Interviewer: We begin with a 93-residue minibinder and its target, the ribosomal processing cysteine protease Prp from a Clostridiaceae bacterium.

Target: MIEVRVSKWGGVCSLVVEGHAGAAPKGRDIVCAAASALVYALDGTLRAFGAVVEGGLSPGRAVIRCGDNDRVRTAFLVAAVGFAQLQASYPQFVRASFEGLSC

Starting binder: SSETVSVSDKLYLVKTTKDEDGNEVEEKYEYPFTQEGLDEMGKKYEELLDDEDSEVSVTLTAKATDEDGNTITATATLDPDGNATTTAEEESS

Modelled complex:
Amino acid sequence: MIEVRVSKWGGVCSLVVEGHAGAAPKGRDIVCAAASALVYALDGTLRAFGAVVEGGLSPGRAVIRCGDNDRVRTAFLVAAVGFAQLQASYPQFVRASFEGLSC
Amino acid sequence: SSETVSVSDKLYLVKTTKDEDGNEVEEKYEYPFTQEGLDEMGKKYEELLDDEDSEVSVTLTAKATDEDGNTITATATLDPDGNATTTAEEESS
Repeated sequence: MIEVRVSKWGGVCSLVVEGHAGAAPKGRDIVCAAASALVYALDGTLRAFGAVVEGGLSPGRAVIRCGDNDRVRTAFLVAAVGFAQLQASYPQFVRASFEGLSC
Repeated sequence: SSETVSVSDKLYLVKTTKDEDGNEVEEKYEYPFTQEGLDEMGKKYEELLDDEDSEVSVTLTAKATDEDGNTITATATLDPDGNATTTAEEESS
């Protein structure tokens, strides 16, 4: 099970991703690959913006925190939509919650 | 007057093989970010991983347009060893 939280609170956008999908053996799990791609796409986007990115990536846990602005919020919304699509496609392997993300 | 961000996500499997001359041959398999698309992608991914003569990577291309017309395009590519390559491009007015 992959557990995802995407939030905006107090001027900070946050993404927390924990766990593993278990849809296939390690290295063959497309659900894990898609989730990882979403995390890395967000991280790369924020760095391309020159934003200060807090958090870290470790086995089974990813944390990305960034000060909110229009571009940062848009980047986090891209990630949120992607994880919502993963949850809709694989509800047995992905659980996502979204807090404070609105235009 | 929409106040929503428009998001378009696409997933690819990129298969790389070498022909008998040693030239790299690339094939891309595009999948929509939907349940049916991800199911087909997962089956193809396992097939390509079992092919000892090929390399495969997973690529996500995400594009978002906000309500002000600003566009973000982000790409992340993951190889089977877990290494990631990312690019991101913004189009500001």

How do they fit together?

Designer: The binder's sheet lies against target helices, covering A37, Y40 and T45, with E90 forming a salt bridge to target R71. Its helix runs from target S89 and Y90 to I30 and R28. All structures and binding changes here are computed predictions, not measurements.

Interviewer: What does Q35→S do? This binder helix residue packs against target S89 and hydrogen-bonds to it through both backbone and side chain.

Designer: Predicted affinity drops sharply, and no reliable pose emerges. Serine may be too short to preserve the packing.

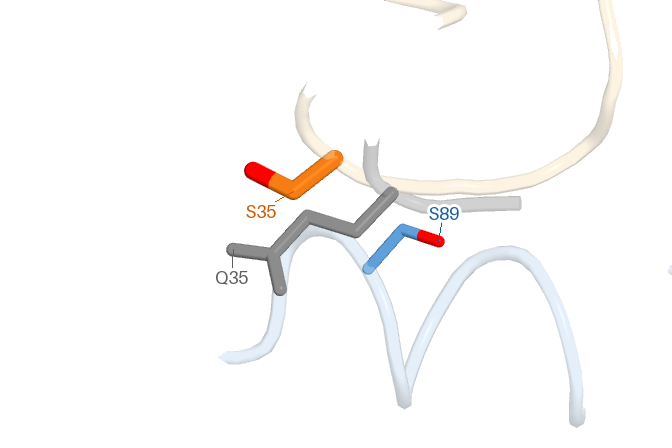
Q35→S near target S89, with the old side chain gray, the new one orange and target residues blue. The close-ups each come from a single predicted structure, whose polar contacts are dashed; the text counts only contacts that most of the models share.

Interviewer: And Q35→K, at the same S89 contact?

Designer: It is expected to enhance affinity greatly, and becomes the baseline. Lysine keeps the packing and backbone hydrogen bond but loses the side-chain bond. Its length may suit the site, though the contacts don't explain the gain.

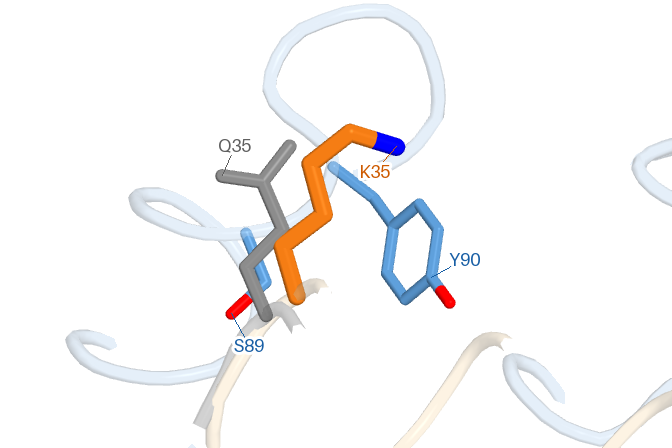
Q35→K beside target S89 and Y90.

Interviewer: Next, T34→L with K35→L? Loop residue T34 only grazes target S89, while K35 rests on it.

Designer: This scores far below the baseline, with no dependable placement. Two leucines may be too greasy for this polar spot.

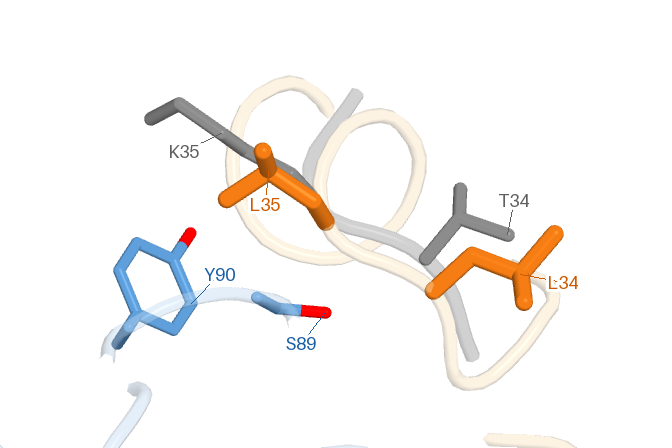
K35→L and T34→L, overlaid on the earlier pose near target S89 and Y90.

Interviewer: How about L38→M and A64→T? Helix residue L38 packs against target Y90, and strand residue A64 skims T74 and V78.

Designer: We expect a much weaker binder. M38 adds target L86 and T64 meets T74, but binder V7, I72 and A88 lose contacts, suggesting the sheet sits less well.

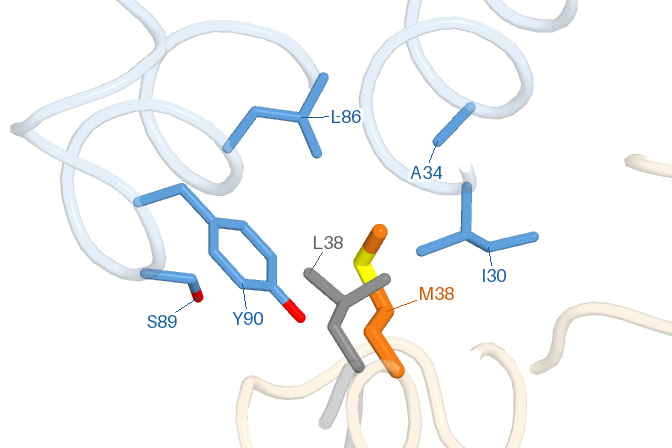
L38→M near target L86, S89 and Y90.

Interviewer: What about M41→K and T86→W? From the helix, M41 touches target I30; from the sheet, T86 touches Y40.

Designer: Predicted affinity falls steeply, leaving the pose uncertain. A charge beside hydrophobic I30 or a bulky ring against the target helix could be responsible.

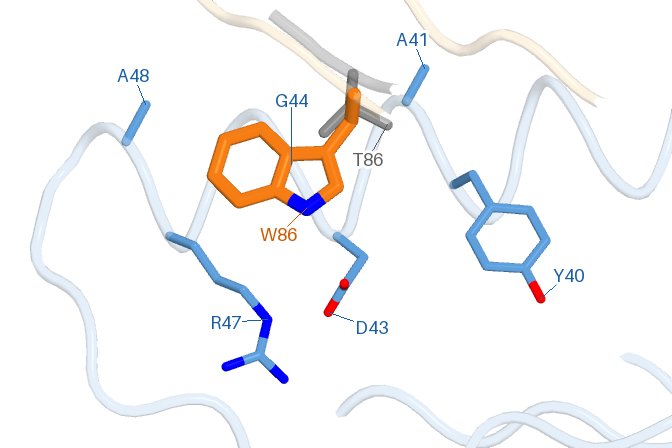
T86→W near target Y40, G44 and R47.

Interviewer: And K35→L with T86→K, changing the contacts with target S89 and Y40?

Designer: The pair is expected to reduce affinity greatly, and no convincing complex forms. Both variants containing L35 fare badly, as do both enlarging T86, but neither change is isolated.

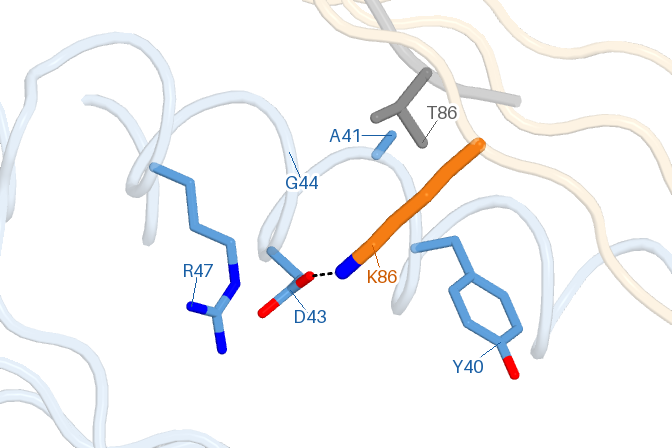
T86→K near target Y40, D43 and R47.

Interviewer: Consider S2→N, L38→V and V58→M. Loop residue S2 has no lasting contact, L38 meets target Y90, and strand residue V58 meets A33.

Designer: The variant scores well below the baseline and has no trustworthy pose. Valine may fall short of Y90, or methionine may crowd A33.

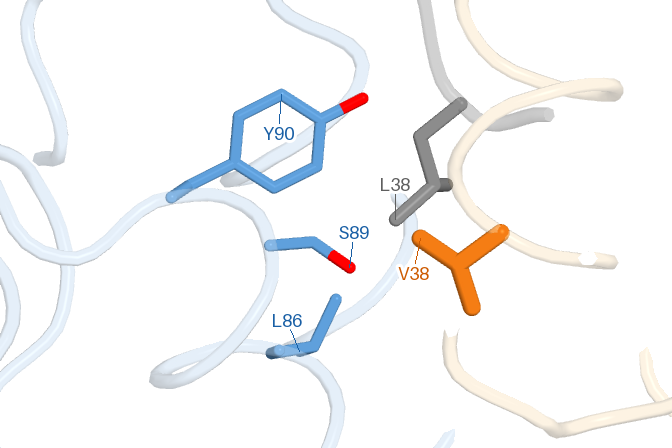
L38→V near target L86, S89 and Y90.

Interviewer: What of L49→W, A64→H and E90→W? Helix residue L49 leans on target R28, A64 skims T74 and V78, and E90 touches F49 and pairs with R71.

Designer: Predicted affinity decreases greatly. The rings add packing at target G27, R71, T74 and V78, but the R71 salt bridge and the binder's V58 contact disappear. Extra bulk apparently fails to compensate.

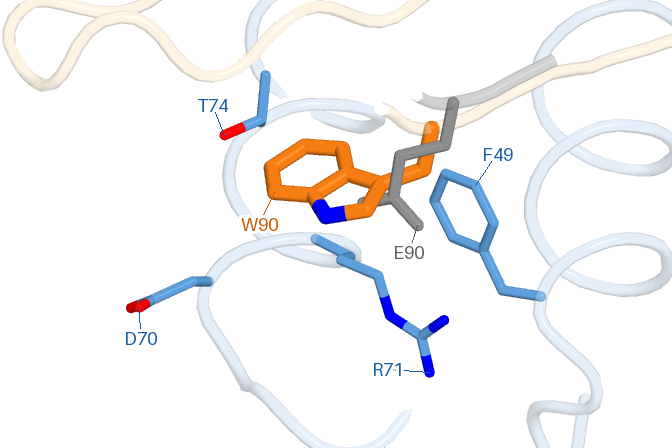
E90→W beside target F49, R71 and T74.

Interviewer: Now G42→F, A84→W and E90→V? Helix residue G42 brushes target I30, strand residue A84 meets Y40, and E90 has its R71 pairing.

Designer: This is expected to be a far weaker binder. F42 packs against I30 and W84 adds target S36 and A37, but the R71 bridge goes. Binder D39, Y45 and L49 also lose interactions, so the helix may be displaced.

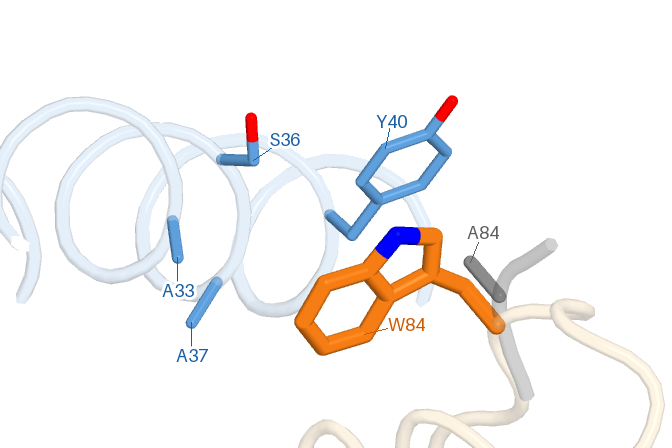
A84→W against target S36, A37 and Y40.

Interviewer: Take T34→S, G42→I and A88→W. The first two lightly touch target S89 and I30, and A88, in the sheet, sits on T45.

Designer: Predicted affinity plunges, and the placement is unresolved. Tryptophan may not fit against the target helix, though the other substitutions could contribute.

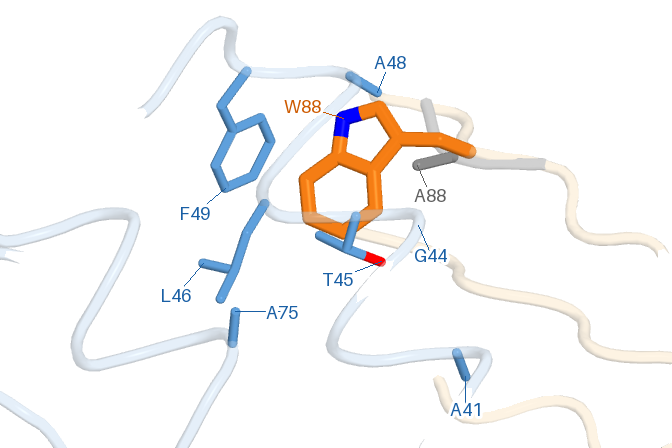
A88→W, overlaid on the earlier pose near target T45, A48 and F49.

Interviewer: What does A84→P do alone, beside target Y40?

Designer: It scores far below the baseline. Proline still touches Y40, so the contacts offer no explanation.

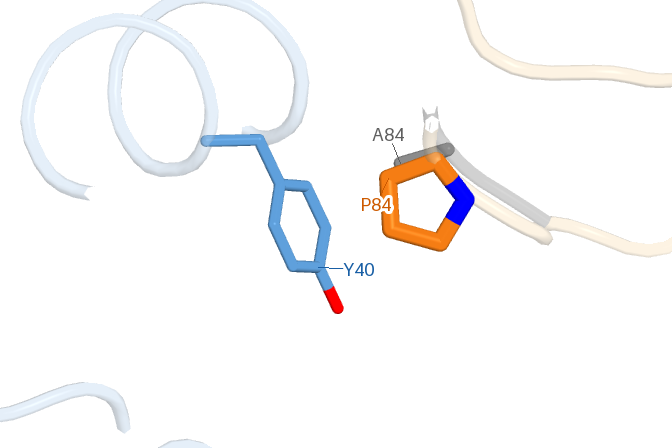
A84→P beside target Y40.

Interviewer: And A62→V, L78→F and E90→M, all in the sheet? A62 grazes target V78, L78 covers S36, A37 and Y40, and E90 contacts F49 and R71.

Designer: They are expected to reduce affinity sharply, with no credible pose. Crowding is plausible, and methionine cannot form the salt bridge.

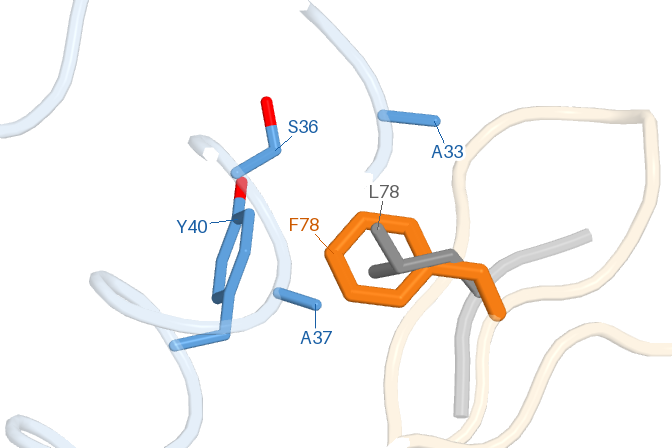
L78→F near target S36, A37 and Y40.

Interviewer: How does A88→E fare, facing target T45?

Designer: We expect a much weaker binder, and its position is unclear. Burying a carboxylate against this uncharged patch is probably costly.

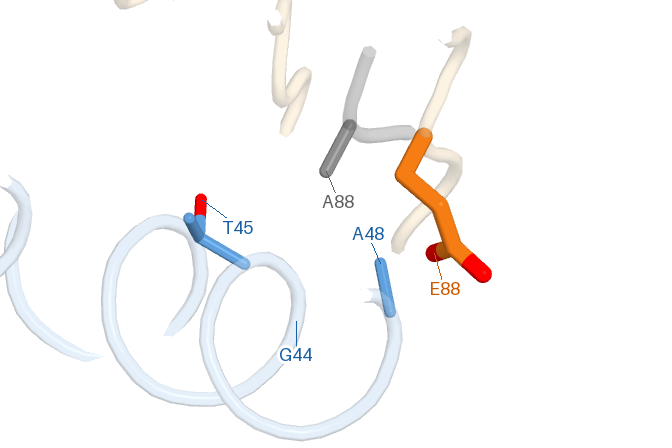
A88→E near target G44, T45 and A48.

Interviewer: Suppose we combine D9→L, A84→P and A88→V. Strand residue D9 skims target V78, G82 and Q85, while the alanines meet Y40 and T45.

Designer: Predicted affinity increases, and all three enter the baseline. L9 packs against target V81, V88 adds A48, and P84 stays on Y40. Modest hydrophobic side chains plausibly suit these surfaces. Since proline alone fares badly, the others may offset it or change its setting.

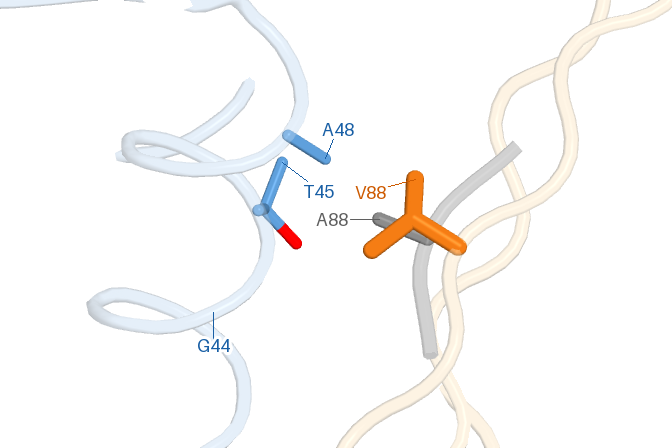
A88→V against target G44, T45 and A48.

Interviewer: What about T61→V and A76→V in the sheet? T61 has no persistent target contact, and A76 touches Y40 and A41.

Designer: This scores above the baseline, so both are kept. V76 adds target A37, perhaps filling space over the small alanines. Binder E46 gains a salt bridge to R28, while T86 loses contacts. V61 stays off the interface but might stabilize its strand; the contributions cannot be separated.

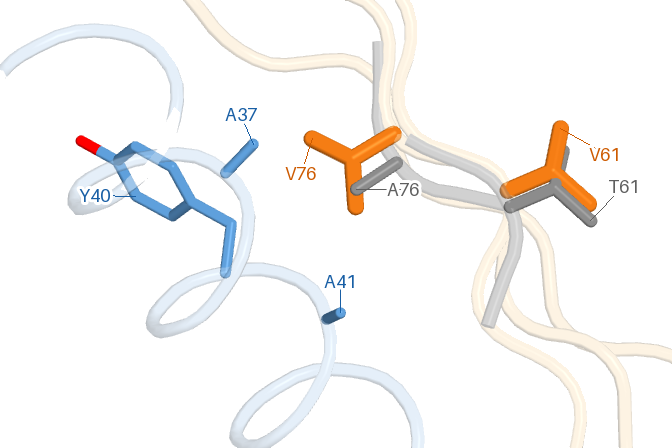
A76→V and T61→V, with target A37, Y40 and A41.

Interviewer: And L9→I with E46→V? L9 touches target V81, and helix residue E46 has that R28 bridge.

Designer: Predicted affinity is essentially unchanged, so the baseline stays. Both new residues make only glancing contact, suggesting that the lost packing and bridge are dispensable here.

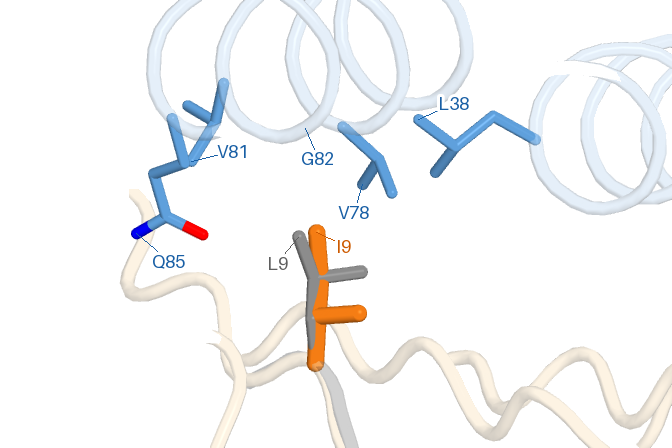
L9→I near target L38, V78 and V81.

Interviewer: Which design is best overall?

Designer: The one carrying D9→L, Q35→K, T61→V, A76→V, A84→P and A88→V. It is expected to be a far stronger binder than the start, with a confidently modelled interface.

Final binder: SSETVSVSLKLYLVKTTKDEDGNEVEEKYEYPFTKEGLDEMGKKYEELLDDEDSEVSVTLVAKATDEDGNTITATVTLDPDGNPTTTVEEESS

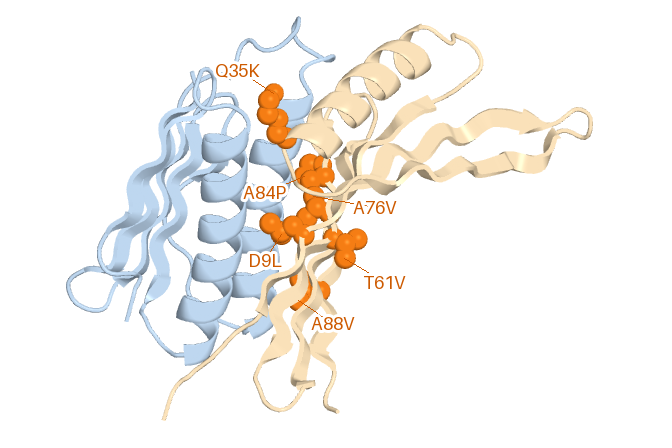
The final complex, with the target pale blue, the binder pale orange and side chains differing from the start as orange spheres.

Interviewer: So what does this target want?

Designer: The predictions favor compact hydrophobic side chains on the binder's sheet: L60, V76 and L78 over target A33 to A41, V88 on T45 and A48, and V7 and L9 around V81. On the helix, they favor lysine at 35 beside target S89, L38 and hydrogen-bonding D39 at Y90, and M41 and Y45 on I30. Acidic D50 and E90 pair with target R28 and R71; every variant replacing E90 fares badly, though always with other changes.

They disfavor serine at 35, glutamate at 88 and proline at 84 on its own. Variants adding large aromatic rings to the sheet also consistently score lower, even when they gain contacts.